User: The target is a response regulator from Nibrella saemangeumensis: MSSIRNSLIYIVDDHHPDRQLLLYELEKQCTNCHIIGFVSGSSLFSILQDTSRHRLPNLILLSLHMQGVDGPAILDFIKTNPVFRRIPVIIMAHRASPEEVMLSYDKGSTAFMNKPQSAAQAETMVAVINHYWLDVAELPMGYK

The starting binder is a nanobody: EVQLVESGGGLVQAGGSLRLSCVASGITVSTNILAWYRQPPGNERDWVATIYKERINYADSVKGRFTVSRDNAKNTLYLQMNSLEPEDTATYYCWDLMSNIWGQGTLVTVSS

In silico complex, binder last:
């Protein structure tokens, strides 16, 4: 049984090529998705804390390694916030140590994935995200 | 109301040291995501360092020379700047991620 959803997805990554690759593939494969890219934690939290906005993302794709406020800090802050903690967060990195992977799960990441390095890898990764996370899985309501 | 007040800036010779302070109110420095940024004359603000709980990250240009710390009892964030270079000349700002509030800045001038 497939559920058709109007999903809101955030991509948080300061590396423009990585962010655009995922955005392109998500837009191509998910016709009922609205995808917003963020270059920083500050831009992400500006939107999350906007009191005029009632909609929360159904899924966040978060780069582990970023300048300024990095992925682990953002993840922990989201997961310790009583409103935002329900948002599923997938951590992504080109390269991560086993310790970094373990810490991400300890801090409440829903999954940890390697970033795609090609259009073909991105197509495959997004197909998995689209099928499981955006269709098969029952996600929390995306409202405050 | 969140307020951040920087101090400790001034004129220093290359190779010298300064310690900047950022006194916070309306937030708790021990639990918030806080950062130091700097704006060199005529340039954009550059990230310097971020602190969140026990996690501290530094820009490559300052790593090994600058140290962030805090005094939770005084609700104050510090930036210890050692081995200063003329390129470190900038107005230094502290910033709170959650409120998106900046301090007024403190000017650091490093002379050769």
């Amino acid at each position: 049984m497939s559920s058709i959803r109007n999903s809101l997805i955030y991509i948080v990554d300061d590396h423009h090529p990585d962010r655009q690759l995922l955005l392109y593939e998500l837009e191509k494969q998910c016709t009922n998705c609205h995808i917003i890219g963020f270059v920083s934690g500050s831009s992400l939290f500006s939107i999350l804390q906007d009191t005029s906005r009632h909609r929360l993302p159904n899924l966040i794709l978060l780069s582990l390694h970023m300048q300024g406020v990095d992925g682990p800090a953002i993840l922990d802050f989201i997961k310790t916030n009583p409103v935002f903690r329900r948002i599923p967060v997938i951590i992504m990195a080109h390269r991560a140590s086993p310790e970094e992977v373990m810490l991400s799960y300890d801090k409440g990441s829903t999954a940890f994935m390697n970033k795609p390095q090609s259009a073909a890898q991105a197509e495959t990764m997004v197909a998995v995200i689209n099928h499981y996370w955006l269709d098969v899985a029952e996600l929390p309501m995306g409202y405050k | 109301e969140v307020q951040l007040v920087e101090s400790g800036g001034g004129l220093v010779q290359a190779g010298g040291s300064l310690r900047l302070s950022c006194v916070a109110s309306g937030i708790t420095v021990s639990t918030n995501i806080l950062a130091w940024y700097r704006q060199p004359p005529g340039n954009e603000r550059d990230w310097v360092a971020t602190i969140y709980k026990e996690r501290i990250n530094y820009a490559d240009s300052v790593k090994g020379r600058f140290t962030v710390s805090r005094d939770n009892a005084k609700n104050t964030l510090y930036l210890q700047m050692n081995s200063l270079e003329p390129e470190d000349t900038a107005t230094y700002y502290c910033w709170d991620l959650m409120s998106n509030i900046w301090g007024q800045g403190t000017l650091v001038t490093v002379s050769s």

How does it sit on the target?

Model: Every structure and binding outcome here is computed, not measured. Numbering runs sequentially along each chain.

The binder's Ile33 in CDR1 and Trp95, Leu97 and Met98 in CDR3 cover a hydrophobic target patch of Phe45, Val69 and Phe77. In CDR2, Tyr52 lies against the target helix bearing Ala73, Asp76 and Phe77, while Lys53 and Arg55 form salt bridges with target Asp76 and Asp70, respectively. Binder Thr50 hydrogen-bonds to the target's Gly68 backbone, and binder Asn57 to target Asp70.

User: If the binder carried L97E and M98Y, would its binding get stronger?

Model: No, it is predicted to weaken greatly, leaving no reliable pose. Leu97 rests on target Gly41, Phe45 and Val69, so a charge may be costly in this setting, although the two substitutions cannot be separated.

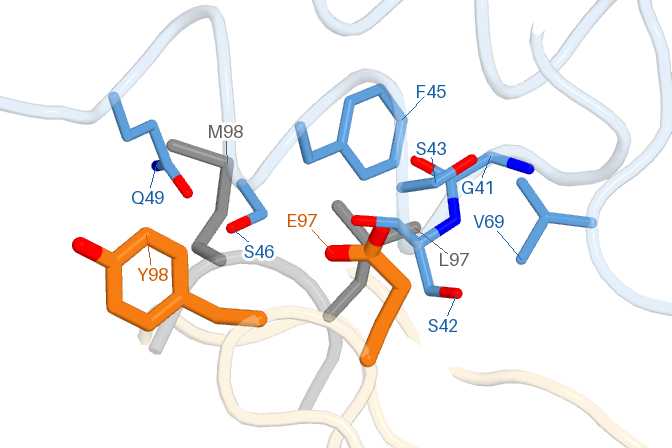
L97E and M98Y near target Phe45, Gln49 and Val69, with old side chains gray, new ones orange and target residues blue. Here and below, any dashes link polar atoms that lie close in one sampled model; the text counts only contacts that most of the models share.

User: Is the interaction likely to be reinforced by T31I, Y52M, W95L and M98Q?

Model: No, it is predicted to be badly undermined. The variant has no dependable placement, perhaps because it gives up two aromatic rings, one against the target helix and one against target Ser42 and Val69.

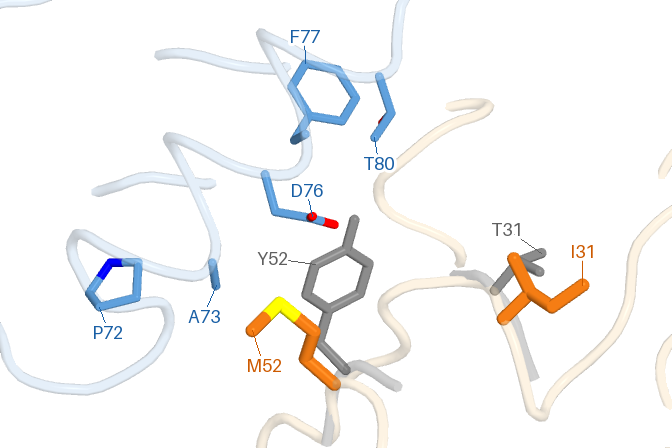
Y52M and T31I near target Ala73, Asp76 and Phe77.

User: Does the T50A, Y52M, L97E and M98I variant bind less or more avidly than the running best?

Model: Far less avidly, by prediction, and its position is unresolved. Ala50 lacks the hydroxyl that bonds to target Gly68, but three other contact residues change too, so the blame may be shared.

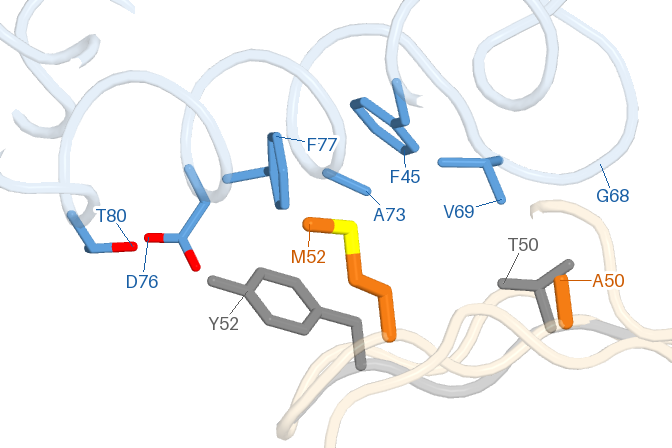
Y52M and T50A near target Gly68, Asp76 and Phe77.

User: Is the T31K and I33Q variant worth pursuing for binding?

Model: No, its computed binding is much worse, with no trustworthy pose. Thr31 only grazes target Phe77, whereas Ile33 nestles against target Val69 and Phe77, making polar glutamine on that greasy surface the likelier problem.

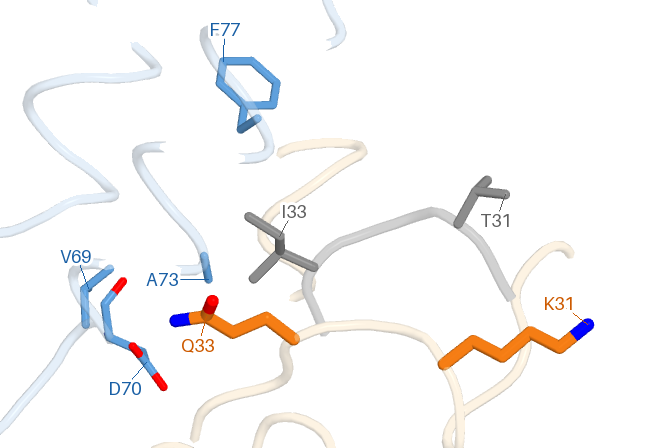
I33Q and T31K near target Val69 and Phe77.

User: Identify the impact of K53T, R55M, N57G and M98D on binding strength.

Model: Predicted strength falls sharply, and no clear pose emerges. The side chains behind both salt bridges and the hydrogen bond to target Asp70 disappear, while an acid replaces the methionine beside target Phe45 and Phe77. Any of these could hurt.

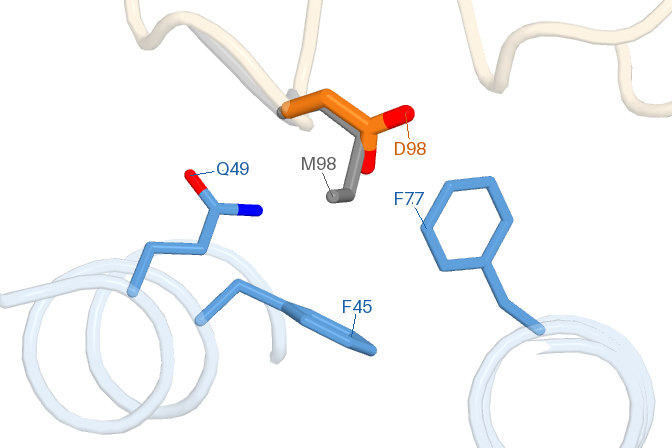
M98D near target Phe45, Gln49 and Phe77, overlaid on the earlier design's pose.

User: Would you expect A59S and M98Y to help the binder engage the target?

Model: Yes, they are predicted to help, and this variant becomes the running best. Tyr98 keeps methionine's contacts with target Phe45, Gln49 and Phe77, and its backbone adds a hydrogen bond to that glutamine. Binder position 59 makes no lasting contact either way, so tyrosine probably matters more. That also casts suspicion on L97E in the first variant.

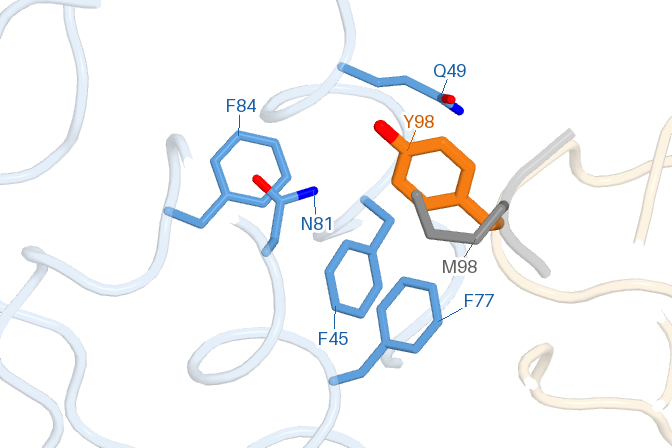
M98Y near target Phe45, Gln49 and Phe77.

User: If that design carried T28D, N32R, L97E and Y98M, would binding get stronger?

Model: No, modelled binding weakens greatly, without a credible pose. The variant undoes the tyrosine substitution and again swaps hydrophobic Leu97 for an acid. Binder Thr28 and Asn32 have little or no target contact to lose.

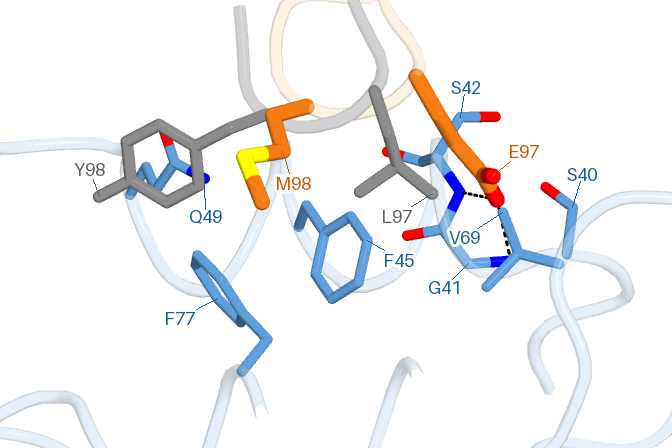
L97E and Y98M near target Ser42, Phe45 and Gln49.

User: Are R55Y and W95H likely to reinforce the interaction?

Model: Yes, reinforcement is predicted, and both join the running best. Tyr55 trades arginine's salt bridge with target Asp70 for packing along target Pro72, Ala73 and Asp76, hydrogen-bonding to the last. His95 merely brushes target Ser42, and binder Tyr52 loses its hydrogen bonds. Broader coverage of the helix may outweigh those losses.

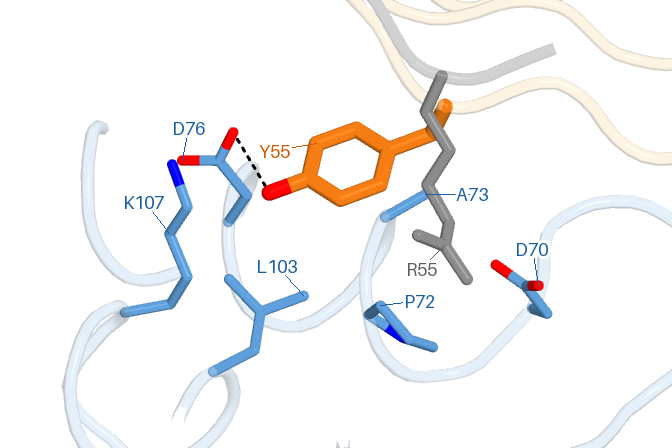
R55Y near target Asp70, Pro72, Ala73 and Asp76.

User: Does the K53R and Y98F variant bind less or more avidly than the running best?

Model: About equally, by prediction, so neither is kept. Arg53 preserves the salt bridge to target Asp76. Phe98 additionally reaches target Leu48 and Phe84, but binder Tyr55 loses its hydrogen bond, so gains and losses may cancel.

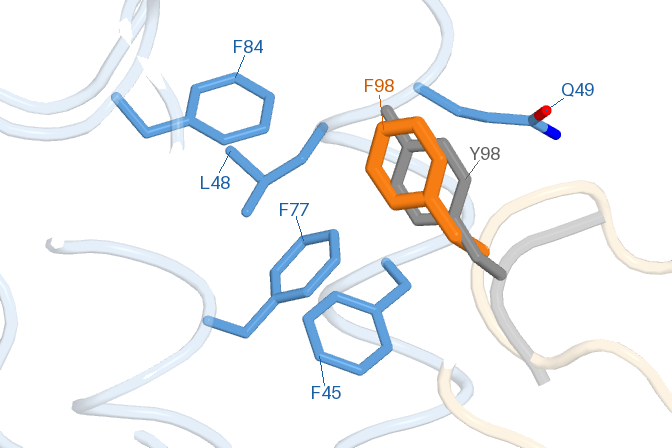
Y98F near target Phe45, Leu48 and Phe84.

User: Is the Y52T and L97F variant worth pursuing?

Model: No, it is predicted to bind far worse and cannot be placed reliably. Threonine is probably too small to replace Tyr52 against the helix, and phenylalanine may crowd target Phe45 and Val69.

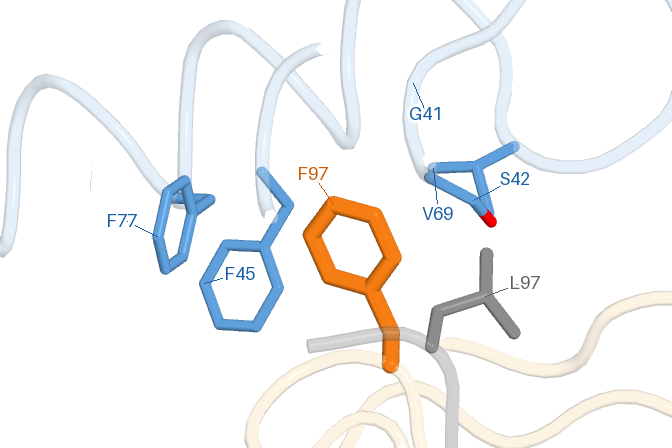
L97F near target Phe45 and Val69.

User: Identify the impact of E54Q and S99T on binding strength.

Model: Computed strength is essentially unaffected, and the running best stays. Gln54 removes a negative charge near target Asp76 but also a salt bridge with target Lys107, plausibly an even trade. Thr99, like serine, only skims target Gln49.

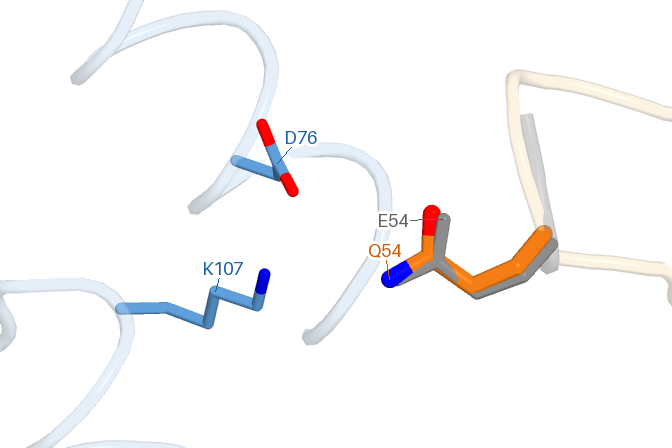
E54Q near target Asp76 and Lys107.

User: Would you expect T28D, N32R, L97E and Y98L to help engagement?

Model: Yes, they are expected to help, and all four enter the running best. Glu97 gives up contact with target Phe45 but stays against Val69 and hydrogen-bonds to Ser42. Binder Leu98 retains tyrosine's packing, and its backbone bonds to target Gln49. Binder Tyr52 regains its bond to target Asp76, while the new Asp28 and Arg32 make no steady contact.

Three of these substitutions fare badly alongside binder Met98, Arg55 and Trp95, so their effect depends on context. Perhaps the smaller His95 leaves glutamate room to reach a polar partner.

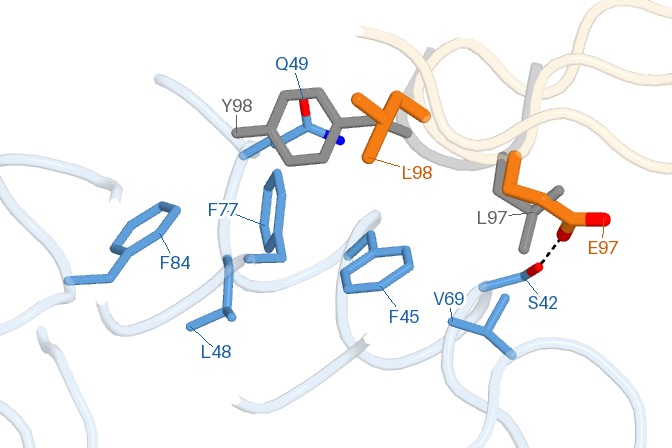
Y98L and L97E near target Ser42, Phe45 and Gln49.

User: If the binder now carried I33L and N57E, would binding get stronger?

Model: No, it is predicted to weaken severely, with no settled pose. Asn57 bonds to the backbone of target Met66 and Gly68 beside Asp70, which could repel a glutamate. Leucine's different branching may also fit the hydrophobic patch poorly.

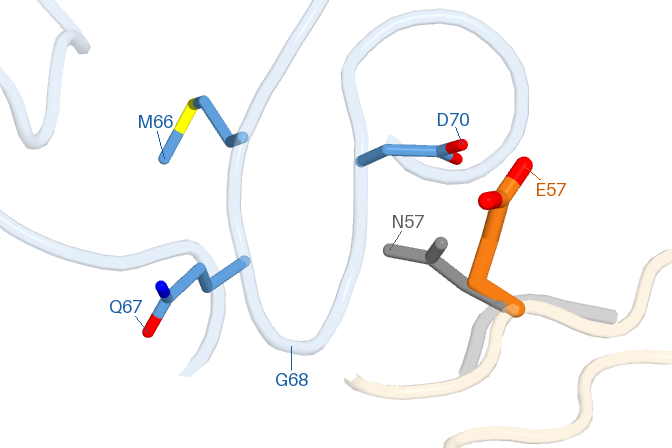
N57E near target Met66, Gly68 and Asp70, overlaid on the earlier design's pose.

User: Is the interaction likely to be reinforced by Y52S and E97H?

Model: No, it is predicted to be heavily undermined. His97 makes additional contacts, including hydrogen bonds with target Ser42. Ser52 still bonds to target Asp76 but loses the ring's packing, and binder Thr50 loses its hold on target Gly68. The new contacts apparently cannot replace these.

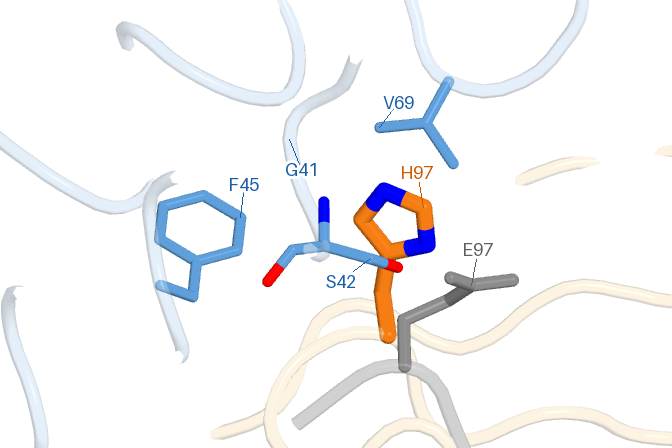
E97H near target Gly41, Ser42, Phe45 and Val69.

User: Does the T50N and E97Y variant bind less or more avidly than the running best?

Model: Less avidly, as modelled. Asn50 still touches target Gly68 but no longer bonds to its backbone, and Tyr97 gains contact with target Phe45 while losing the bond to target Ser42. The missing hydrogen bonds may explain the decline.

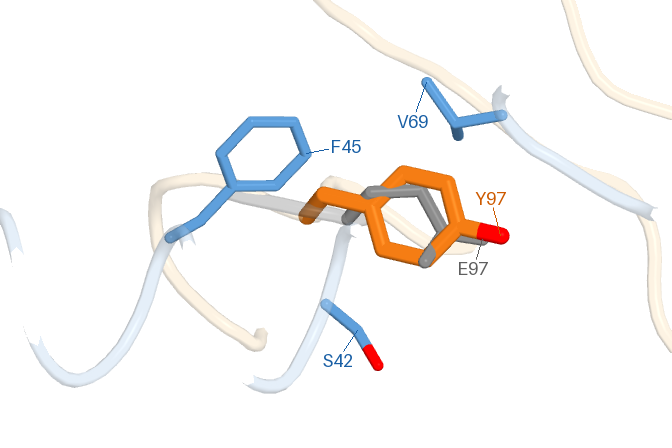
E97Y near target Ser42, Phe45 and Val69.

User: Is the I33Y, Y52N, Y55M and E97D variant worth pursuing?

Model: No, predicted binding is far worse, and its placement is uncertain. Both tyrosines on the target helix are removed, binder position 33 grows bulkier, and the shorter Asp97 may not reach target Ser42. No single cause can be isolated.

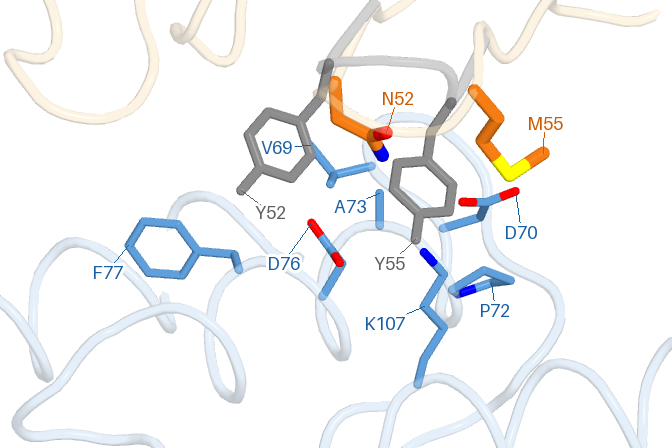
Y55M and Y52N near target Pro72, Ala73 and Asp76, overlaid on the earlier design's pose.

User: Identify the impact of I33P, T50N, Y52E and L98I on binding strength.

Model: Predicted strength drops steeply, with no convincing pose. Glu52 would put an acid near target Asp76, and Pro33 could distort the binder's backbone, though either explanation is an inference.

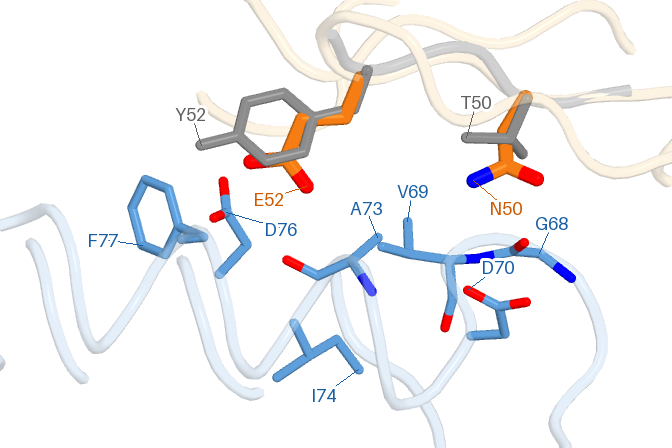
Y52E and T50N near target Gly68, Asp76 and Phe77.

User: Which design is best overall?

Model: The one carrying T28D, N32R, R55Y, A59S, W95H, L97E and M98L relative to the start. It is predicted to bind far better, with a confidently modelled interface.

Its sequence is: EVQLVESGGGLVQAGGSLRLSCVASGIDVSTRILAWYRQPPGNERDWVATIYKEYINYSDSVKGRFTVSRDNAKNTLYLQMNSLEPEDTATYYCHDELSNIWGQGTLVTVSS

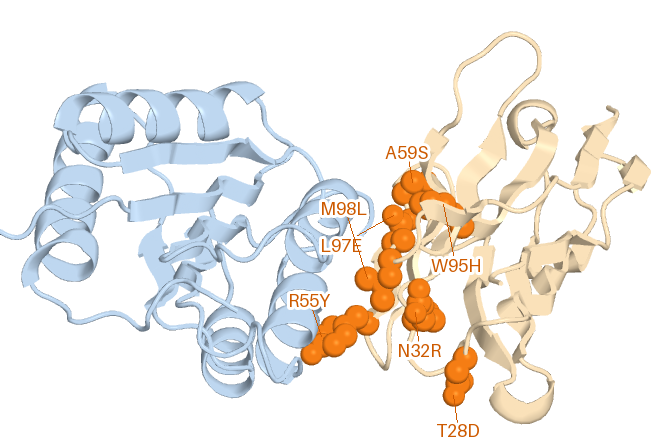
The final complex, with the target pale blue, the binder pale orange and side chains that differ from the start as orange spheres.

User: What does this target want from a binder?

Model: The predictions favor hydrophobic cover for target Phe45, Val69 and Phe77, supplied by binder Ile33 and a leucine or aromatic residue at 98. Along the target helix, they favor tyrosines at binder positions 52 and 55, plus a positive charge at 53 facing target Asp76. Binder Thr50 and Asn57 provide compact hydrogen-bonding groups for the target loop around Gly68, with framework Trp47 alongside. Binder Glu97 suits target Ser42, but is favored only in the design that also has Tyr55, His95 and Leu98.

They disfavor replacing binder Ile33, Thr50, Tyr52 or Asn57, or placing acids at 52, 57 or 98. Because every variant combines substitutions, these preferences are patterns rather than isolated effects.